The target was a DUF2489 domain-containing protein from Crocosphaera.

Target sequence: MQNYNTPKQLNQIKSEIIETAKKMIENKIDLIEGCRRIDDLKYELDFRDQSLDTDDDFDDAFLTFKGVTSETDDIPIGEAMRNTWHPDSLARLDVKKEEYLAKVKNRILDDCRQIIDILL

Starting minibinder sequence: DDFYERIKRELEKLAPLLPELIKLFVEVLIRQARTTDSIEVSDEYGALTQKMERVFKRYEAVVEALLEQ

Co-folded model of the target and the binder:
């Protein structure tokens, strides 16, 4: 089985996942932004890692981030993107965002802690 | 593996084309979102723009991975 990527590159992706999860726990990054970032990094990790020793538990630990990303893909995050929305839309979507996060925030943060433990 | 190498070659052919097209498409979507009178249409362009930028970021990551081997 051929591995086209060095262990250093895989470790860098894992470190970015850990750093993002820590920022989410520390309230230093928007939670939806963090979920999107972790989902993107997991995708990149899966693409680069050809090991098929299945670790369904590993993949399952990322399902919340994927689900949040999918459920919120119509919510603008970040100043540049938000500046392209009508103010009335931003007001409505900010309410939608807060209502959704109230339901899932503890799950997101628990999964952040779990991922850090798995990757360390 | 022949399959992986075929995908890599096709991505290398597309590498210079797709980023430019996606960038132009995103710029069009942003302009449409800002100029339409319909809030619902503006929201749809905005959401599509954000989704396209995420797809573009993943595309760049794949291209970078293939070029770094």
């Amino acid at each position: 089985m051929q591995n086209y990527n060095t262990p250093k590159q895989l470790n860098q992706i894992k470190s970015e996942i850990i750093e993002t999860a820590k920022k989410m726990i520390e309230n230093k990054i928007d939670l939806i932004e963090g979920c999107r970032r972790i989902d993107d990094l997991k995708y990149e990790l899966d693409f680069r890692d050809q090991s098929l020793d299945t670790d369904d538990d590993f993949d399952d630990a990322f399902l919340t981030f994927k689900g949040v990303t999918s459920e919120t893909d119509d919510i603008p995050i970040g100043e540049a993107m938000r500046n392209t929305w009508h103010p009335d839309s931003l007001a409505r979507l900010d309410v939608k965002k807060e209502e959704y996060l109230a339901k899932v925030k503890n799950r997101i943060l628990d999964d952040c802690r779990q991922i850090i433990d798995i990757l360390l | 593996d022949d399959f992986y190498e075929r995908i890599k070659r096709e991505l290398e052919k597309l590498a210079p084309l797709l980023p430019e097209l996606i960038k132009l498409f995103v710029e069009v979507l942003i302009r449409q979102a800002r100029t339409t009178d319909s809030i619902e249409v503006s929201d749809e362009y905005g959401a599509l723009t954000q989704k396209m930028e995420r797809v573009f970021k993943r595309y760049e990551a794949v291209v970078e991975a293939l070029l770094e081997q």

All structures and binding outcomes here were computed, not measured.

## Candidate 1

When the binder's Arg54 was swapped to Lys and Ala61 to Gly, both in its second helix, predicted binding got worse. Neither this candidate nor the starting design had a reliable placement on the target, so contacts could not explain the drop. Glycine tends to destabilize helices, which may have contributed. The starting design was kept.

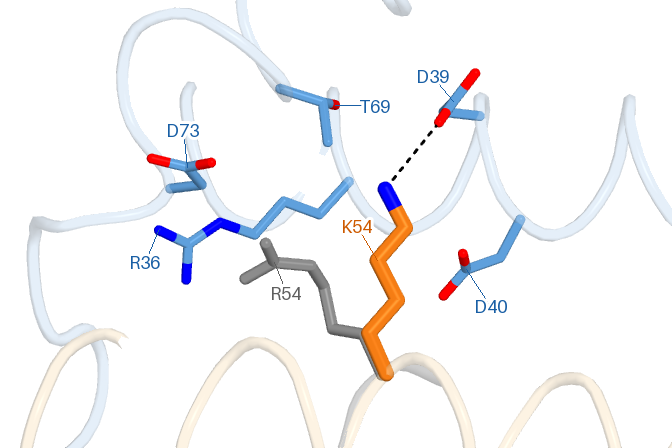
Arg54 to Lys near the target's Arg36, Asp39, Asp40 and Asp73, with the old side chain gray, the new one orange and target residues blue. Here and below, any dashes link polar atoms that lie close in one sampled model; the text goes by what most predictions agree on, which may be fewer bonds.

## Candidate 2

Consider Tyr4 to Ala, in the binder's first helix. Predicted affinity was about the same as for the starting design. Removing the aromatic ring left the binding mode just as uncertain, and the swap was not retained.

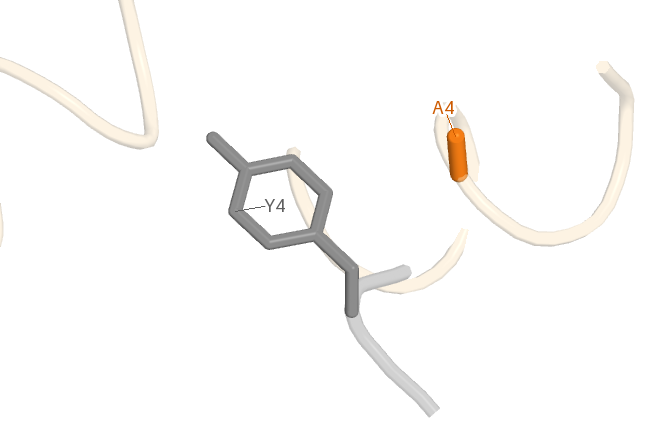
Tyr4 to Ala, with the old binder laid onto the new pose and no target residue close enough to draw.

## Candidate 3

The candidate with Asp43 to Thr, Lys51 to Asn, Arg58 to Tyr and Glu64 to Gln appeared in the model to be a weaker binder. Four charges had gone from the binder's second helix, but without a trustworthy pose the loss could not be traced to any of them. All four swaps were dropped.

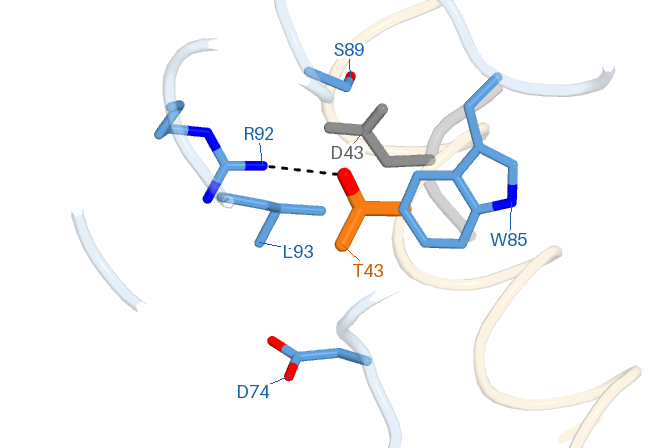
Asp43 to Thr, with the target's Asp74, Trp85, Ser89 and Arg92.

## Candidate 4

With Ala47 to Leu, Arg58 to Glu and Ala65 to Glu, predicted binding fell short of the starting design's. The binder's second helix became more acidic, possibly a poor match for an acid-rich target, though the complex was too uncertain to show that. The starting design stayed in place.

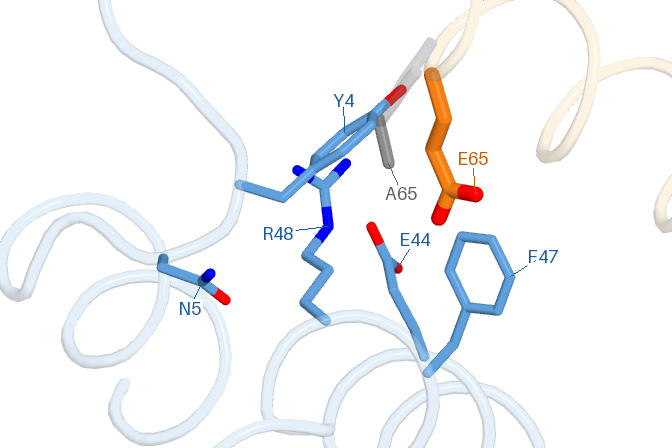
Ala65 to Glu, with the target's Tyr4, Glu44, Phe47 and Arg48.

## Candidate 5

For Tyr4 to Ile, Gln50 to Tyr and Glu68 to Tyr, predicted binding got worse. One aromatic ring left the binder's first helix and two joined the second, yet no definite docking arrangement emerged to explain the result. These swaps were discarded.

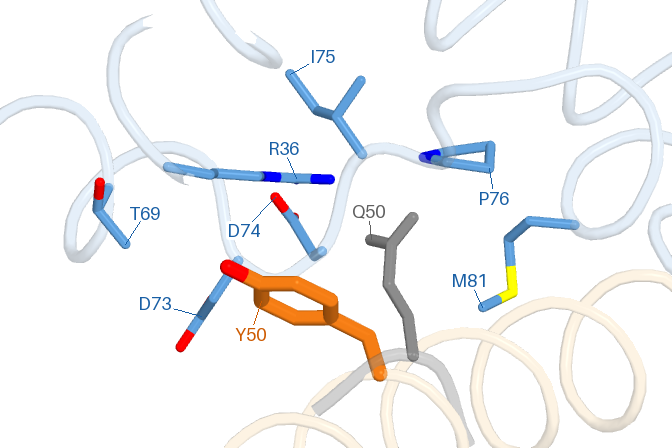
Gln50 to Tyr, with the target's Asp73, Asp74, Ile75, Pro76 and Met81.

## Candidate 6

Take Gly46 to Asn, in the binder's second helix. Predicted affinity rose greatly, and for the first time the binder had a well-defined position. Asn46 hydrogen-bonded to both the backbone and the side chain of the target's Thr84, and rested against Thr84 and Trp85.

Glycine has no side chain to offer, whereas asparagine's short amide can both donate and accept hydrogen bonds. Those directional bonds probably fixed the helix in one register. This became the best design so far.

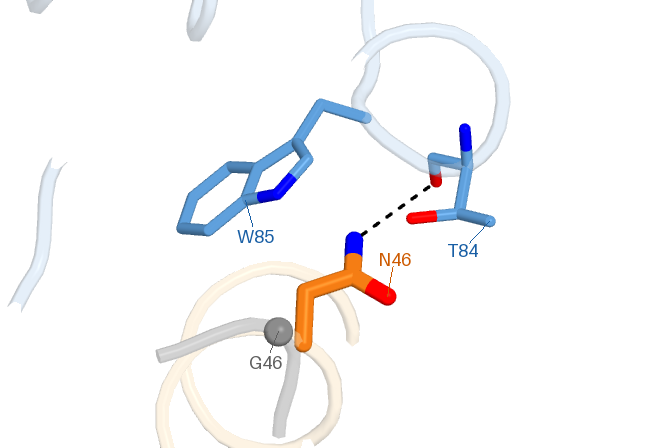
Gly46 to Asn, with the target's Thr84 and Trp85.

## Candidate 7

Modelled with the target, the Arg6 to Gln candidate looked like a weaker binder. From the binder's first helix, Arg6 had made a salt bridge with the target's Asp53, hydrogen-bonded to the backbone of Asp46 and Phe47, and lain against Phe47 and Gln50.

Glutamine kept the Phe47 contacts and hydrogen-bonded to Gln50, but lost Asp53 and Asp46. The site seemed to need arginine's reach and positive charge, and Arg6 stayed.

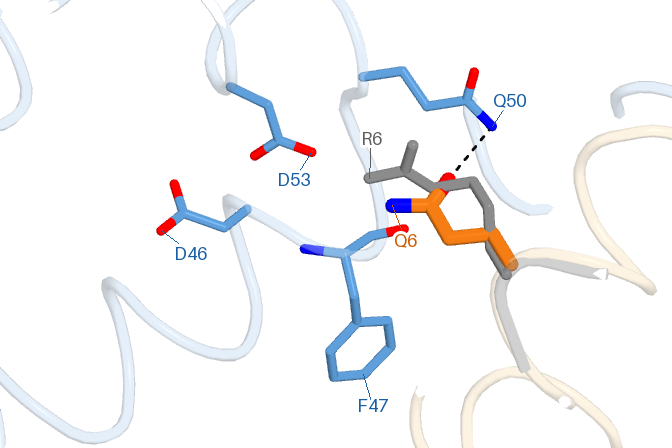
Arg6 to Gln, with the target's Asp46, Phe47, Gln50 and Asp53.

## Candidate 8

With Ala47 to Ile and Gln50 to Met, predicted binding surpassed the best design so far. In the binder's second helix, Ala47 had only grazed the target's Trp85, while Ile47 sat against both Trp85 and Asp74. Gln50 had contacted the target's Pro76, Met81 and Trp85, with a hydrogen bond to the tryptophan. Met50 gave up that bond but kept the packing and extended it to Asp74 and Ile75.

Fuller nonpolar coverage of this largely hydrophobic patch apparently outweighed one hydrogen bond, although the two swaps' shares could not be separated. Both were carried forward.

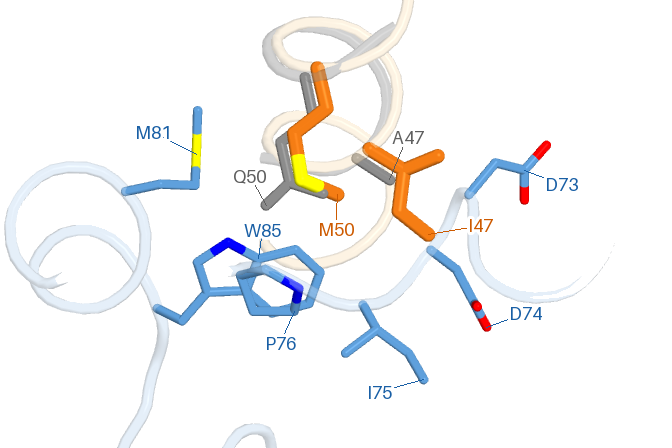
Gln50 to Met and Ala47 to Ile, with the target's Asp74, Ile75, Pro76, Met81 and Trp85.

## Candidate 9

When Ala61 went to Leu and Ala65 to Ile, predicted binding stayed about where it was. Toward the end of the binder's second helix, Leu61 packed against the target's Tyr43 and Glu44, which alanine had scarcely reached. Ile65 added the target's Arg48 to an existing contact with Phe47. However, the binder's Val62 lost touch with Phe47, perhaps cancelling the gains. The pair was not adopted.

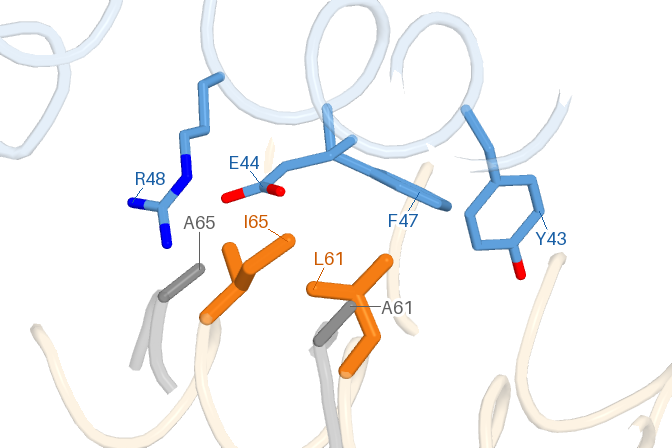
Ala61 to Leu and Ala65 to Ile, with the target's Tyr43, Glu44, Phe47 and Arg48.

## Candidate 10

Consider Phe3 to Asn and Val62 to Leu, together with Ala61 to Leu and Ala65 to Ile. Predicted affinity rose above that of the best design so far. Leu61 and Ile65 made the same contacts as in the previous candidate, but the binder's Leu62 held on to both Tyr43 and Phe47 of the target.

In the binder's first helix, Phe3 had leaned on the target's Phe47, whereas Asn3 hydrogen-bonded to that residue's backbone and packed against Gln50. The binder's Glu64 also gained a salt bridge with the target's Arg48.

Since the swaps at 61 and 65 had been neutral by themselves, the gain evidently needed Asn3, Leu62 or both. Leucine's extra length may have preserved the contact that valine lost beside bulkier neighbours. All four were kept.

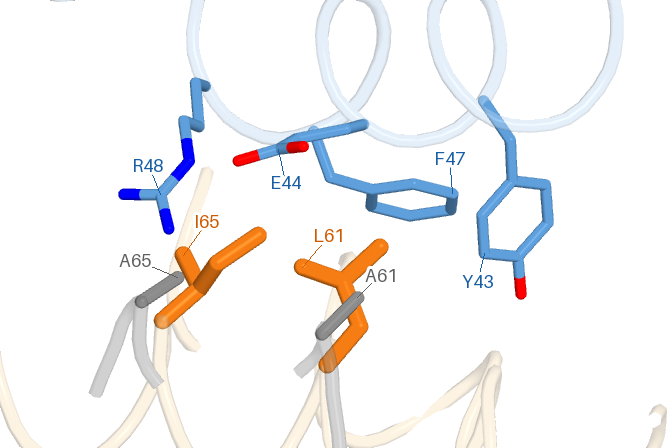
Ala61 to Leu and Ala65 to Ile, with the target's Tyr43, Glu44, Phe47 and Arg48.

## Candidate 11

The candidate with Lys51 to Met, Glu53 to Pro, Leu62 to Asp and Glu68 to Tyr was modelled as a far weaker binder, and no longer had a dependable pose. The binder's Lys51 and Glu53 had made only glancing contacts, with the target's Asp73 and Met81 respectively, but a proline in mid-helix can disrupt the helix itself.

Asp62 put a charge where leucine had covered the target's Tyr43 and Phe47, and Tyr68 could not replace glutamate's salt bridge with the target's Arg48. Any of these could have done the damage, and the set was rejected.

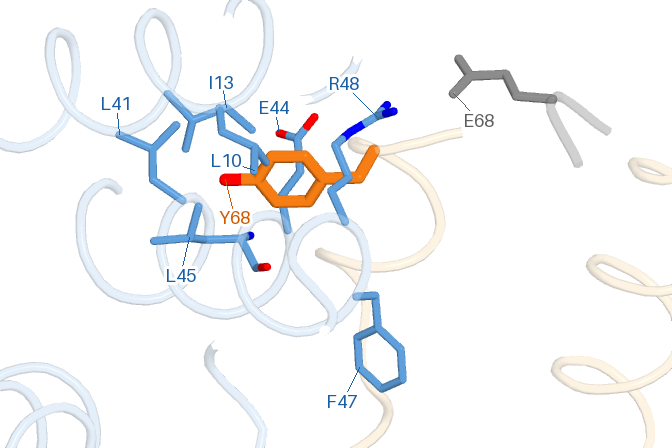
Glu68 to Tyr, with the variant laid onto the earlier design's pose near the target's Glu44, Phe47 and Arg48.

## Candidate 12

With Leu11 to Ile, Pro19 to Ala and Arg58 to Lys, predicted binding outperformed the best design so far. Positions 11 and 19, in the binder's first helix, had no persistent target contact before or after. Lys58 still lay against the target's Tyr43 but lacked arginine's salt bridges to Asp39 and Asp40, while the binder's Arg54 gained a hydrogen bond to the backbone of the target's Asp73.

The contacts did not readily explain the gain. Replacing a proline may have steadied the first helix, but that swap was not tested alone. All three went forward.

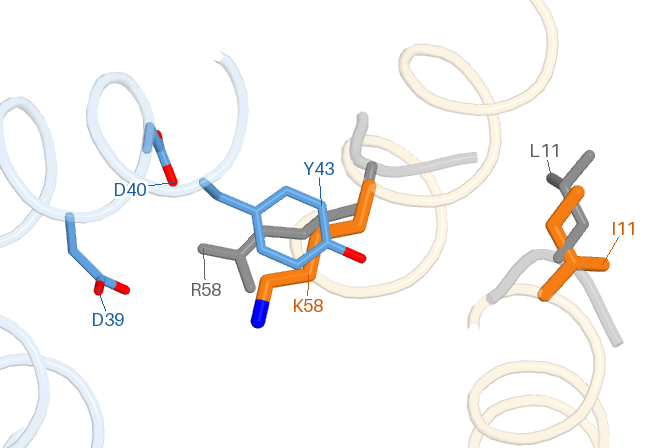
Arg58 to Lys and Leu11 to Ile, with the target's Asp39, Asp40 and Tyr43.

## Candidate 13

For Asp43 to Trp, Lys58 to Phe, Glu64 to Tyr and Glu68 to Asn, predicted binding got much worse. The binder's Asp43 had packed against the target's Trp85, hydrogen-bonded to Ser89 and paired with Arg92. Tryptophan covered Trp85, Ser89 and Leu93 but made neither polar interaction. Phe58 added packing against the target's Asp40, while Tyr64 and Asn68 forfeited both salt bridges to the target's Arg48.

Elsewhere, the binder's Asn46 lost its bond to the side chain of the target's Thr84, and the binder's Arg54 switched from the target's Asp73 backbone to Asp39 and Asp40. Stripping three acids from two target arginines was the likeliest cause of the drop, and nothing was kept.

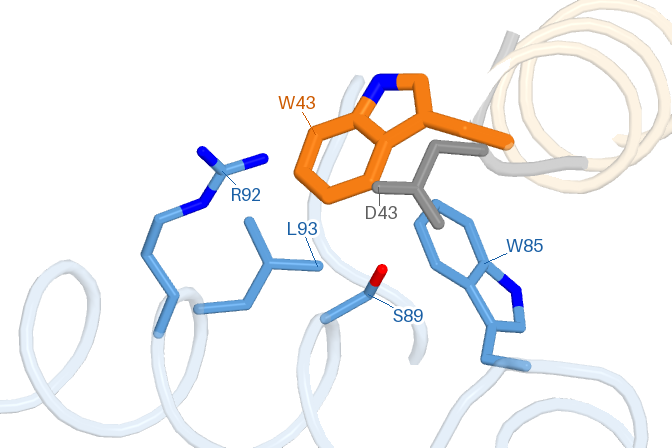
Asp43 to Trp, with the target's Trp85, Ser89, Arg92 and Leu93.

## Candidate 14

Take Lys58 to Val, Leu61 to Phe and Glu68 to Asp. Predicted affinity fell sharply. The binder's Val58 still met the target's Tyr43, and Phe61 added the target's Phe47 to leucine's contacts. Asp68, though, lost glutamate's salt bridge with the target's Arg48 and its packing against Tyr4, presumably because it was one carbon shorter.

The binder's Asn3 and Arg54 also lost their hydrogen bonds to the target backbone, and the binder's Glu10 its packing against Tyr43. The bulky ring may have pried the surfaces apart, although no single swap could be blamed. All three were discarded.

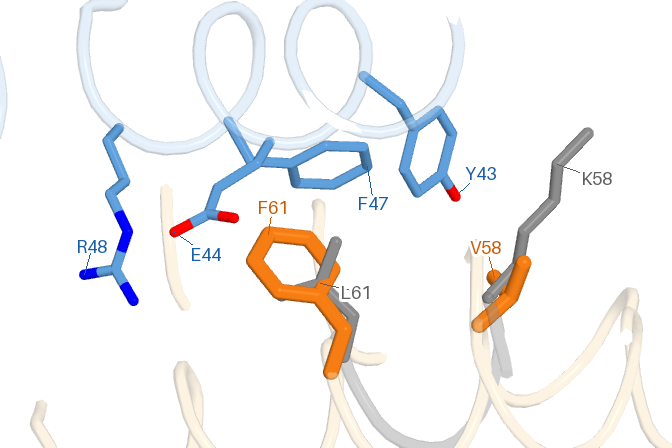
Leu61 to Phe and Lys58 to Val, with the target's Tyr43, Glu44, Phe47 and Arg48.

## Candidate 15

Modelled in the complex, the Arg34 to Ile candidate seemed no different as a binder. Neither side chain, in the binder's first helix, made lasting contact with the target. The binder's Arg54 again moved to the target's Asp39 and Asp40, and Asn46 again lost its side-chain bond to Thr84. That these shifts cost nothing here suggested they had not driven the drop in candidate 13. Arg34 stayed.

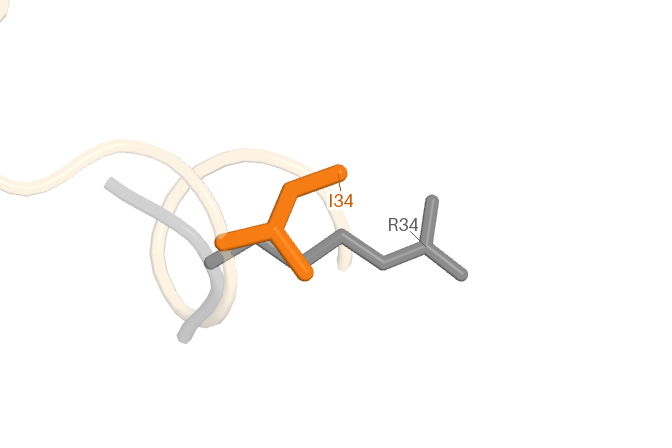
Arg34 to Ile, with no target residue close enough to draw.

## Candidate 16

With Asp1 to Met, Val26 to Ala and Thr36 to Pro, predicted binding matched the best design so far. Positions 1 and 36 lay in binder loops and 26 in the first helix, all without regular target contact. The binder's Ile7 slipped off the target's Phe47 with no evident net cost. The swaps were not retained.

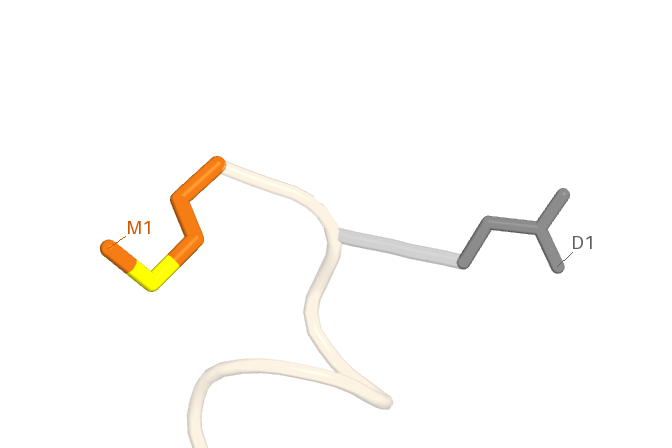
Asp1 to Met, with the old binder laid onto the new pose and no target residue close enough to draw.

## Candidate 17

When Ser42 went to Asn, in the binder's second helix, predicted binding was essentially unchanged. Serine had only brushed the target's Thr84, and asparagine hydrogen-bonded to its backbone. With the binder's Asn46 already holding that residue, another bond may have been redundant. Ser42 was kept.

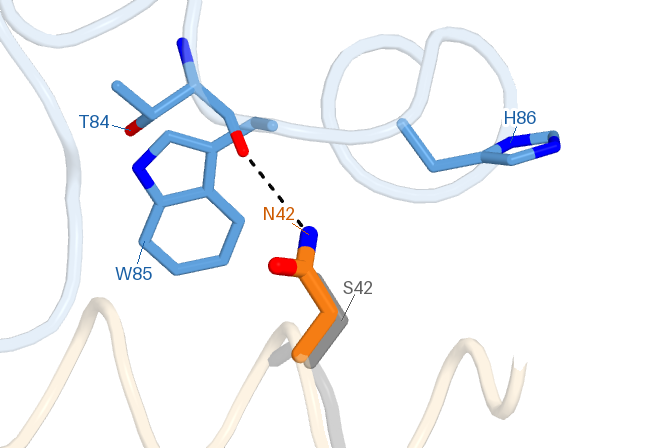
Ser42 to Asn, with the target's Thr84, Trp85 and His86.

## Candidate 18

Consider Ser42 to Asn combined with Glu60 to Val and Glu64 to Lys. Predicted affinity was neither clearly raised nor lowered. The binder's Asn42 again bonded to the backbone of the target's Thr84, and position 60 stayed clear of the target. Lys64 replaced a salt bridge to the target's Arg48 with a like charge, while the binder's Glu10 and Ile65 lost packing against the target's Tyr43 and Phe47 respectively.

The contacts would have suggested a penalty, so the Glu64 bridge appeared dispensable, at least with the binder's Glu68 still present. These swaps were not adopted.

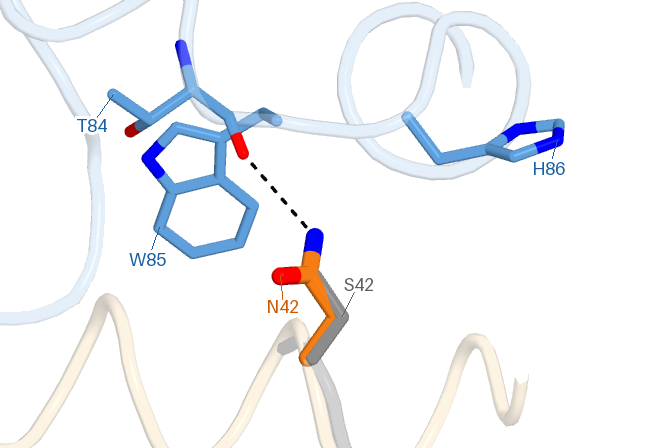
Ser42 to Asn, with the target's Thr84, Trp85 and His86.

## The final design and the target's preferences

The best design overall was candidate 12, which had a well-defined modelled interface and was predicted to bind far better than the start. It carried Phe3 to Asn, Leu11 to Ile, Pro19 to Ala, Gly46 to Asn, Ala47 to Ile, Gln50 to Met, Arg58 to Lys, Ala61 to Leu, Val62 to Leu and Ala65 to Ile.

Final sequence: DDNYERIKREIEKLAPLLAELIKLFVEVLIRQARTTDSIEVSDEYNILTMKMERVFKKYELLVEILLEQ

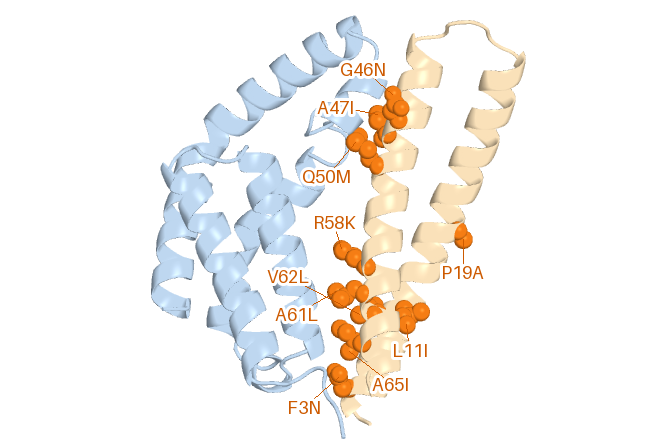
The whole final complex, with the target pale blue, the binder pale orange and side chains that differ from the start as orange spheres.

The predictions favored a binder that gripped two regions of the target. At the loop around Thr84 and Trp85, the clearest preference was for a short amide at binder position 46. Beside it, nonpolar Ile47 and Met50 covered the target's Trp85 and the stretch from Asp74 to Pro76, while the binder's Asp43 met the target's Ser89 and Arg92.

At the target helix bearing Tyr43 and Phe47, the predictions favored aliphatic side chains at binder positions 61, 62 and 65, with polar contacts around them. These included the binder's Asn3 on the Phe47 backbone, a long cationic Arg6 reaching the target's Asp53, and a full-length Glu68 facing the target's Arg48.

The predictions argued against shortening and neutralizing the binder's Arg6. Less certainly, because those swaps came in groups, they disfavored proline within the second helix, a charge at 62, aromatic bulk at 43, 58 or 61, and loss of the glutamate at 68. Extra contacts alone did not ensure a predicted gain, so each was best judged by what it displaced and whether that part of the target was already held.